The starting design was an antibody Fv, made of heavy-chain (HC) and light-chain (LC) variable domains, that lay across helices and loops of a YdaS family helix-turn-helix protein from Acetobacter orientalis. All structures and binding effects described here, however plausible, were computed and not measured.

Target sequence: MAFIALMIKPDLKRIIDLAGGRKAVADRLGVSVQAIGQWKSVPALRVCVVSEMAGLLPHQIRPDVFPAPTQQKGEAA

Starting design: VH: QVQLQQPGAELVKPGASVKLSCKASGYTFAYYATNWVKQRPGQGLEWIGNIFPYMGYTHYNEKFKNKATLTVDTSSSTAYMQLSSLTSDDSAVYYCANLNINFYYWGQGTLVTVSA VL: DIVMTQAAPSVPVTPGESVSISCRSSKSLLRSDGNSLLYWFLQRPGQSPQLLIYRASNRDSGVPDRFSGSGSGTAFTLRISRVEAEDVGVYYCLQLYSAPDTFGAGTKLELK

Modelled complex:
């Protein structure tokens, strides 16, 4: 049983921490740390990148936008 | 199993356009950007750009911004790259690839030959 | 854009010997969690690139342990111990720290 598949959806602070912190996310996205600080949730256009950085699936961050996975090796845990 | 299926070759005339396909299977297409990479014979790898299936959001290498156009068809899990105004400099192998921190797969490449 | 530099365009080697291939980046690839987002690929003749090393020092599944990666920040090395004929090809480094993703120019491993 995969831990991530059964996990309560992480809050924004936890997601950013898993991704390596605000500076790491800002650097990857080409935005300011202050812009990250304004987020109430991960913006839909940023979810794929942030989920990759955090080791999460996009569905775990924004289930309203992204479908559940097709159960494939190599996808984020 | 993950596959990125590309046609093996395209023969095209100078001045024309070509649309290269990359059919994905074995993973959740909506989760990952598809990257495109150019390799001229005997030369290195050049990143052209990528496209995220969500909203068709794209990033381009400035060198290719006026040469390549990236699109997706999520219903068929297929990414496309159109190359315009072809010249002999566009003769190369073009790969589609997933180049993510934890997800790395390459197509077999399409050899584009621009010849009169 | 982050420029990736592989100073040696080719490296000749005798089978059974060890070789090191260098890659430098114009900016640090070190993320705050301690990972450097530097990747090594091998492209054998006539094939698509194959991942060898992810995040500077981690071997991909199925890659022989004679391949090892080291370095952090801006300077990275791929070491191949006891080179075999099947190791012939072009080795590329790739950074995924900041868009656009960029490759080094490649280092060709040639048998003498």
């Amino acid at each position: 049983m995969a831990f991530i598949a059964l996990m309560i959806k992480p809050d924004l602070k936890r997601i950013i921490d898993l991704a390596g912190g605000r500076k790491a996310v800002a650097d990857r996205l080409g935005v300011s740390v202050q812009a990250i600080g304004q987020w109430k949730s991960v913006p839909a256009l940023r979810v794929c990148v942030v989920s990759e950085m955090a080791g999460l699936l996009p569905h775990q961050i924004r289930p309203d936008v992204f479908p559940a996975p097709t159960q494939q090796k190599g996808e984020a845990a | 199993q993950v596959q990125l299926q590309q046609p093996g070759a395209e023969l095209v005339k100078p001045g024309a356009s070509v649309k290269l396909s990359c059919k994905a299977s074995g993973y959740t297409f909506a989760y990952y950007a598809t990257n495109w990479v150019k390799q001229r014979p005997g030369q290195g790898l050049e990143w052209i750009g990528n496209i995220f299936p969500y909203m068709g959001y794209t990033h381009y290498n400035e060198k290719f911004k006026n040469k390549a156009t990236l699109t997706v068809d999520t219903s068929s899990s297929t990414a496309y790259m159109q190359l315009s105004s072809l010249t002999s400099d566009d003769s190369a192998v073009y790969y589609c690839a997933n180049l993510n921190i934890n997800f790395y797969y390459w197509g077999q490449g399409t050899l584009v030959t621009v010849s009169a | 854009d982050i420029v990736m530099t592989q100073a040696a365009p080719s490296v000749p080697v005798t089978p059974g010997e060890s070789v090191s291939i260098s890659c430098r980046s114009s900016k640090s690839l070190l993320r705050s969690d301690g990972n450097s987002l530097l990747y090594w690929f091998l492209q054998r003749p006539g094939q698509s690139p194959q991942l060898l090393i992810y995040r500077a020092s981690n071997r991909d599944s199925g890659v022989p342990d004679r391949f090892s990666g080291s370095g952090s920040g801006t300077a990275f090395t791929l070491r191949i111990s006891r080179v075999e004929a099947e190791d012939v090809g072009v080795y590329y480094c790739l950074q995924l720290y900041s868009a656009p993703d960029t490759f080094g120019a490649g280092t060709k491993l040639e048998l003498k």

Residues were numbered sequentially along each chain, not by an antibody scheme. HC Tyr31, Phe52, Tyr54, Met55 and Tyr57 covered a largely nonpolar surface including target Leu45, Cys48, Val49, Pro58 and Phe66, while HC Ile101 met target Glu52 and Met53. The LC loops faced target Gly20 to Arg28, the latter forming a salt bridge with LC Asp101. Each mutant was made from, and compared with, the best design up to that point, termed the parent.

The first mutant combined HC Ala33 to Phe with LC Ser98 to Ala. The alanine had no stable target contact, and the serine only grazed target Asp27 and Arg28. The takeaway was that predicted binding improved, and both substitutions were carried forward. The pose shifted, HC Phe33 settled against target Cys48 and Val49, and the LC Ala98 backbone hydrogen-bonded to target Arg28. The ring probably filled vacant nonpolar space, although neither substitution was tested alone.

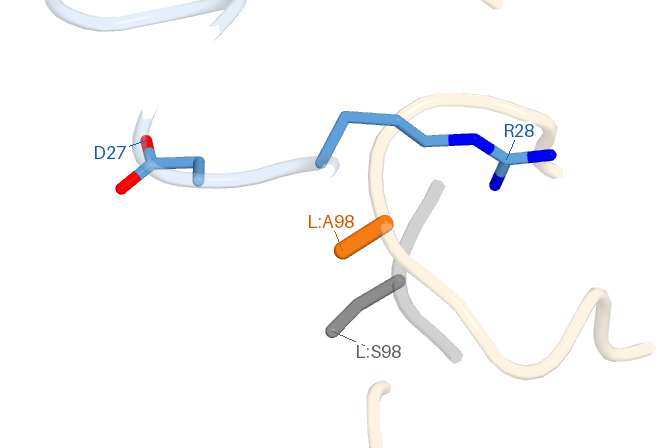
LC Ser98 to Ala beside target Asp27 and Arg28, with the old side chain gray, the new one orange and target residues blue. The close-ups each come from a single predicted structure, whose polar contacts are dashed; only those that persist from model to model count as bonds in the text.

HC Phe33, which rested on target Cys48 and Val49, was changed to Ile. The binder bearing this substitution was predicted to underperform the parent by a wide margin. Isoleucine touched target Cys48 and Glu52 but no longer Val49. Hydrophobicity alone seemed insufficient, perhaps because a shorter, branched side chain could not cover the same surface as a flat ring.

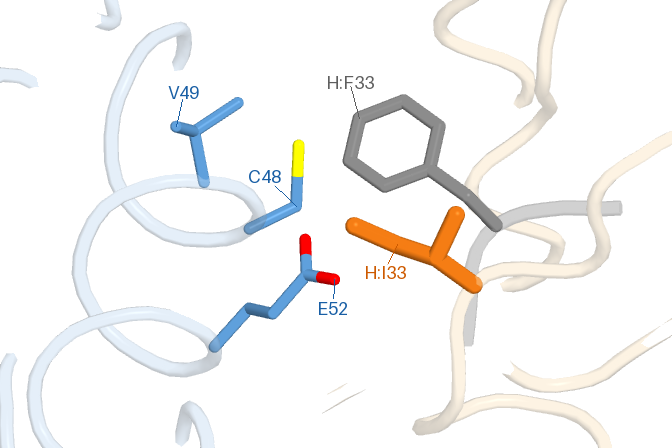
HC Phe33 to Ile, with target Cys48, Val49 and Glu52.

LC Arg31 was changed to Tyr. The arginine had hydrogen-bonded to the backbone of target Leu18, Ala19 and Met53 and lain against Gly20 and Ala24. If tested, this mutant would be expected to come out far behind the parent. No reliable pose was obtained. Tyrosine presumably could not reproduce the way a flexible arginine donates hydrogen bonds to backbone carbonyls in several directions.

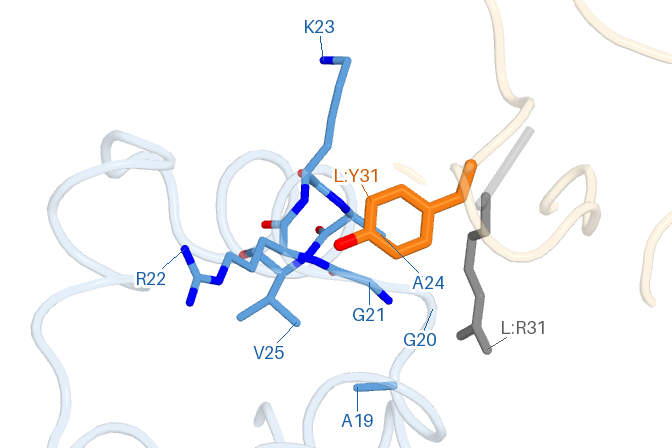
LC Arg31 to Tyr, overlaid on the parent's pose, with target Ala19 through Val25.

HC Tyr31 to Glu replaced a ring that contacted target Pro58, Phe66 and Pro69 and hydrogen-bonded to the backbone of Pro67. Modelled against the target, the mutant showed a large loss in affinity. It could not be placed with confidence. A likely cause was the exchange of a broad aromatic face for a carboxylate, which is costly to bury among prolines and phenylalanine.

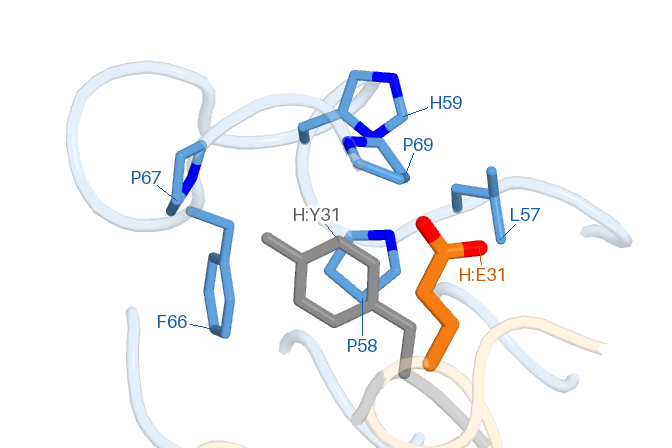
HC Tyr31 to Glu, overlaid on the parent's pose, with target Pro58, Phe66, Pro67 and Pro69.

LC Arg31 to Trp was paired with LC Asp101 to Tyr. The arginine had bonded to the backbone of target Leu18, Ala19 and Met53, and the aspartate had formed the salt bridge with target Arg28. The computed verdict on binding was strongly unfavorable, and the binding mode was left uncertain. Bulky aromatics probably could not replace these polar interactions, but the effect could not be apportioned between the substitutions.

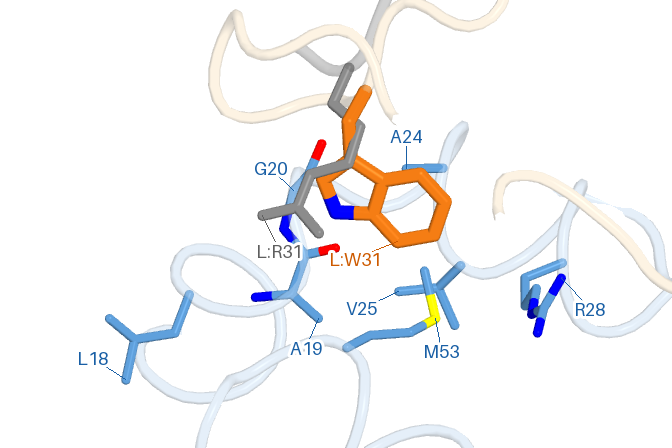
LC Arg31 to Trp, overlaid on the parent's pose, with target Leu18, Ala19, Arg28 and Met53.

HC Ile101, in contact with target Met53, was shortened to Val. Predicted binding held about steady, and the parent was retained. Valine still reached target Met53, suggesting that the extra carbon of isoleucine contributed little.

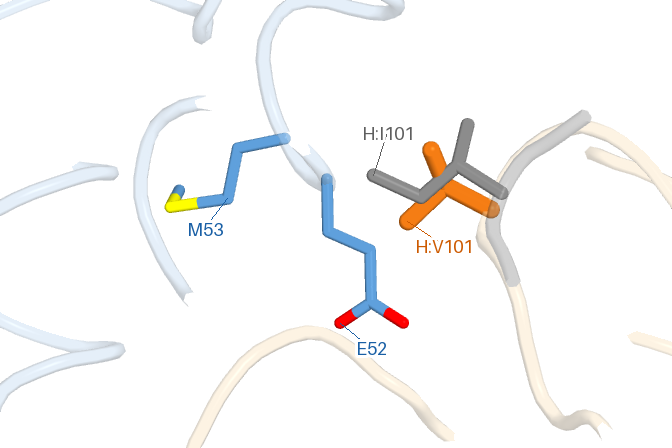
HC Ile101 to Val, with target Glu52 and Met53.

LC Asp33, which only brushed target Gly20, was changed to Asn. In the predictions, the resulting binder fell far short of the parent. Asparagine made no persistent target contact, but so small a difference did not explain the result. The negative charge may have helped organize the loop carrying LC Arg31.

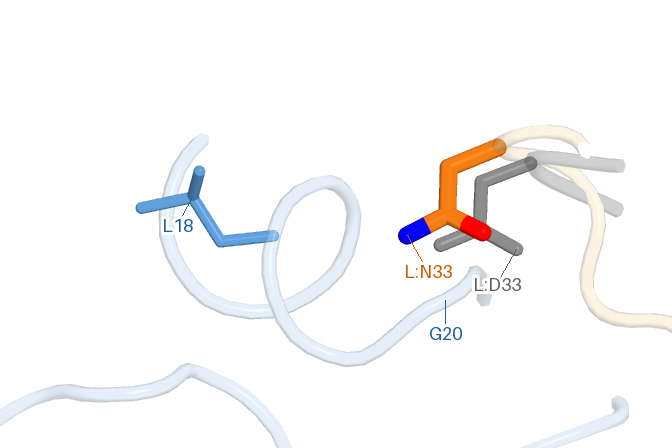
LC Asp33 to Asn, with target Leu18 and Gly20.

HC Phe33 to Tyr added a hydroxyl to the ring lying on target Cys48 and Val49. This mutant was expected to trail the parent by a long way if assayed, and it yielded no dependable pose. The site may have lacked room or a hydrogen-bonding partner for the hydroxyl. Together with the isoleucine result, this suggested a close fit to the unsubstituted phenyl ring.

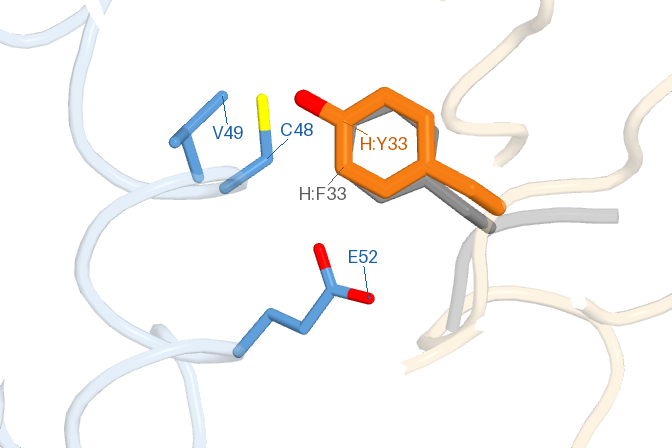
HC Phe33 to Tyr, with target Cys48, Val49 and Glu52.

HC Tyr57, which leaned on target Leu45 and Cys48, was changed to Phe. Evaluated against the target, the mutant showed essentially no change in predicted affinity and was not adopted. Phenylalanine kept the same contacts, so the ring appeared to matter more than its hydroxyl.

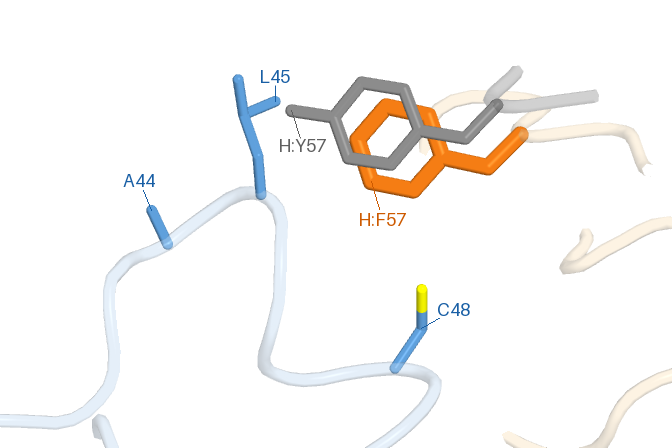
HC Tyr57 to Phe, with target Ala44, Leu45 and Cys48.

LC Lys27 to Gly removed a side chain in marginal contact with target Asp27. The verdict on modelled binding was neutral, leaving the parent in place. Glycine had no lasting contact with the target. Despite their opposite charges, the lysine and aspartate had probably interacted too loosely to matter.

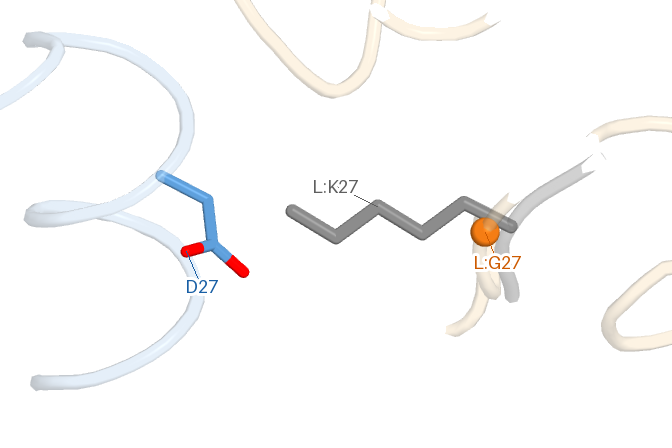
LC Lys27 to Gly, with target Asp27.

LC Leu96, whose backbone hydrogen-bonded to target Arg28, was changed to Arg. The upshot was improved predicted binding, and this mutant became the parent. Arginine kept the backbone bond and added a salt bridge to target Glu52, which apparently outweighed its closeness to the like charge of target Arg28. Elsewhere, HC Tyr54 gained a hydrogen bond to the target Val65 backbone, while HC Asn100, HC Ile101 and LC Arg31 lost contact with target Glu52, Met53 and Leu18, respectively.

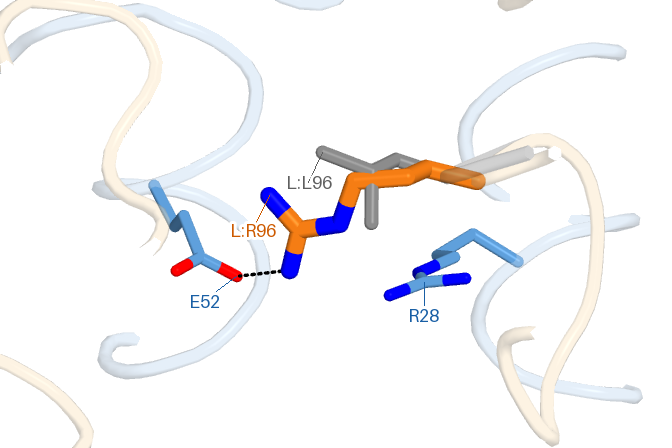
LC Leu96 to Arg, with target Arg28 and Glu52.

HC Phe33 to Arg was combined with LC Arg31 to Tyr. In the new parent, the phenylalanine touched target Cys48, Val49 and Glu52, while the arginine bonded to the target Ala19 backbone and lay along Gly20 and Ala24. The binder bearing both was predicted to perform far worse than the parent, and no trustworthy pose emerged. Because the LC substitution had been very damaging alone in the earlier parent, the effect of HC Arg33 remained unresolved.

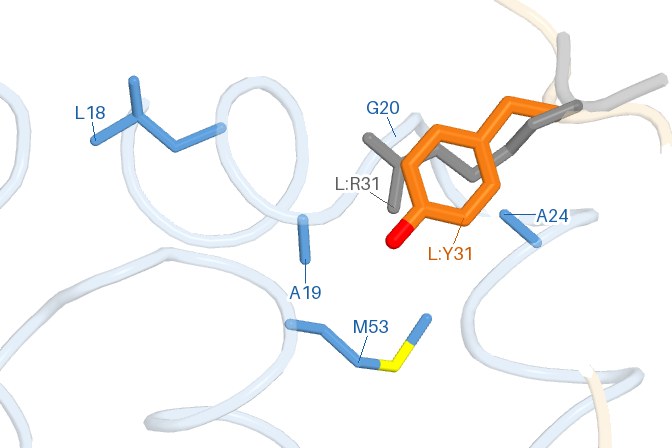
LC Arg31 to Tyr, with target Leu18, Ala19, Gly20, Ala24 and Met53.

HC Met55, by then only skimming target Val65, was changed to Ile. If tested, the mutant would be expected to come out roughly level with the parent, which was kept. Isoleucine nestled against target Leu45 and Phe66, but HC Tyr54 lost its hydrogen bond to the target Val65 backbone. These effects may have cancelled.

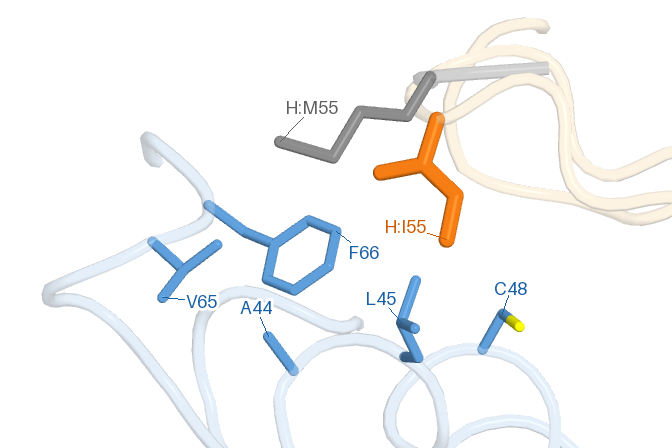
HC Met55 to Ile, with target Leu45, Val65 and Phe66.

HC Thr28 to Ile was made together with HC Tyr31 to Phe. The threonine had touched target Pro69 and hydrogen-bonded to Glu75; the tyrosine had covered target Pro58, Phe66 and Pro69 and bonded to the Pro67 backbone. Against the target, this mutant showed a large drop in computed affinity. Both new residues touched target Pro69, and HC Phe31 retained target Pro58, but the hydrogen bonds and the Phe66 contact disappeared, as did the bond from HC Tyr54 to target Val65. Removal of the hydroxyls was a plausible cause, although neither substitution was isolated.

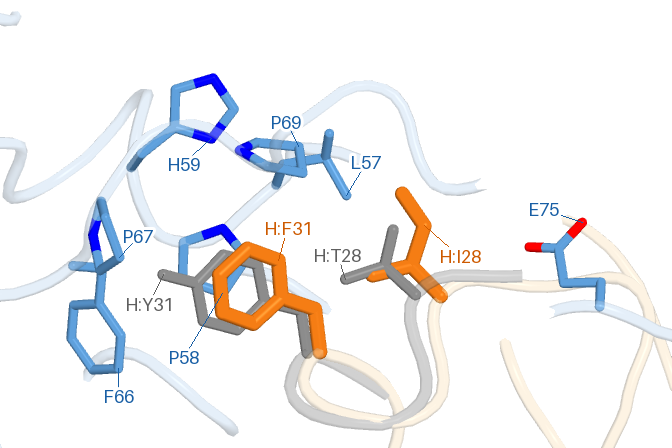
HC Thr28 to Ile and HC Tyr31 to Phe, with target Pro58, Phe66, Pro67, Pro69 and Glu75.

HC Tyr104, which had no sustained target contact, was changed to Ala. The verdict on predicted binding was favorable, and the substitution was carried forward. Alanine also made no stable contact, so any effect was probably indirect. HC Ile101 regained target Glu52 and Met53, and LC Arg31 regained its bond to the target Leu18 backbone, whereas LC Ser32 lost one to the target Gly20 backbone. Removing the bulky ring may have let the third HC loop settle more closely.

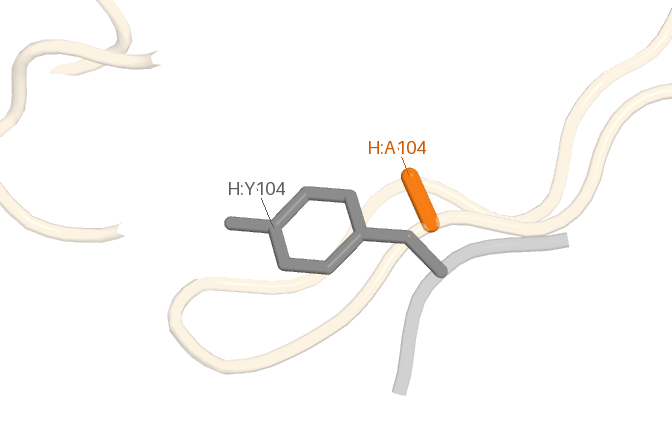
HC Tyr104 to Ala, with no target residue near enough to be drawn.

LC Ala98, in slight contact with target Asp27 and Arg28, was changed to Val. The takeaway was that predicted binding stayed about the same, and alanine was retained. Valine pressed against target Asp27 while HC Ile101 lost contact with target Glu52, possibly an even exchange.

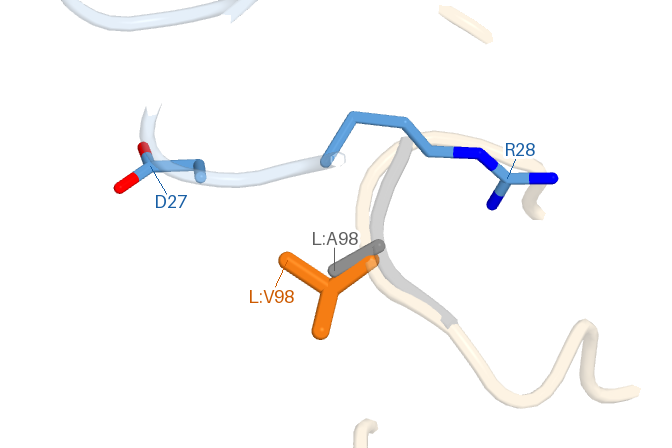
LC Ala98 to Val, with target Asp27 and Arg28.

The best design overall carried HC Ala33 to Phe, HC Tyr104 to Ala, LC Leu96 to Arg and LC Ser98 to Ala. Its interface was modelled with confidence, and it was predicted to bind far better than the starting design.

Final design: VH: QVQLQQPGAELVKPGASVKLSCKASGYTFAYYFTNWVKQRPGQGLEWIGNIFPYMGYTHYNEKFKNKATLTVDTSSSTAYMQLSSLTSDDSAVYYCANLNINFAYWGQGTLVTVSA VL: DIVMTQAAPSVPVTPGESVSISCRSSKSLLRSDGNSLLYWFLQRPGQSPQLLIYRASNRDSGVPDRFSGSGSGTAFTLRISRVEAEDVGVYYCLQRYAAPDTFGAGTKLELK

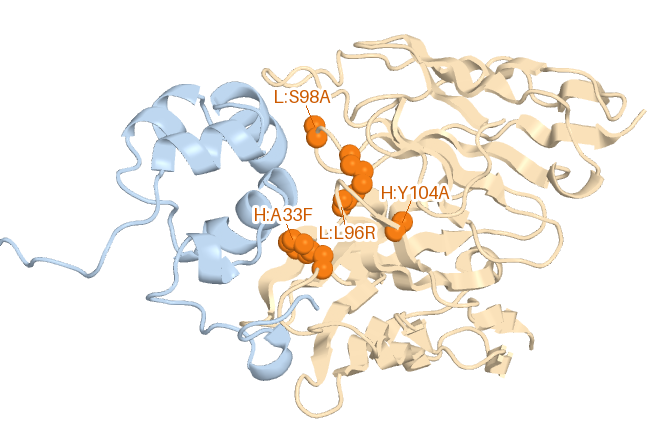
The whole final complex, with the target pale blue, the binder pale orange and side chains differing from the start as orange spheres.

Overall, the predictions favored aromatic HC residues on the target's nonpolar surface: Phe at HC 33 against target Cys48 and Val49, and Tyr at HC 31 among target Pro58, Phe66 and Pro69, hydrogen-bonded to the Pro67 backbone. HC Phe52, Tyr54 and either Tyr or Phe at HC 57 completed this face. On the LC side they favored charged residues, with Arg31 reaching the target backbone around Ala19, Asp33 nearby in the same loop, Arg96 paired with target Glu52 and Asp101 paired with target Arg28, although that aspartate was never varied alone. Small Ala was preferred to Tyr at HC 104, and the substitutions tried at HC 55, HC 101 and LC 27, like Ala to Val at LC 98, made little difference. The predictions argued against Ile or Tyr at HC 33, Glu at HC 31, removing the hydroxyls at HC 28 and 31 together, aromatics at LC 31, and Asn at LC 33.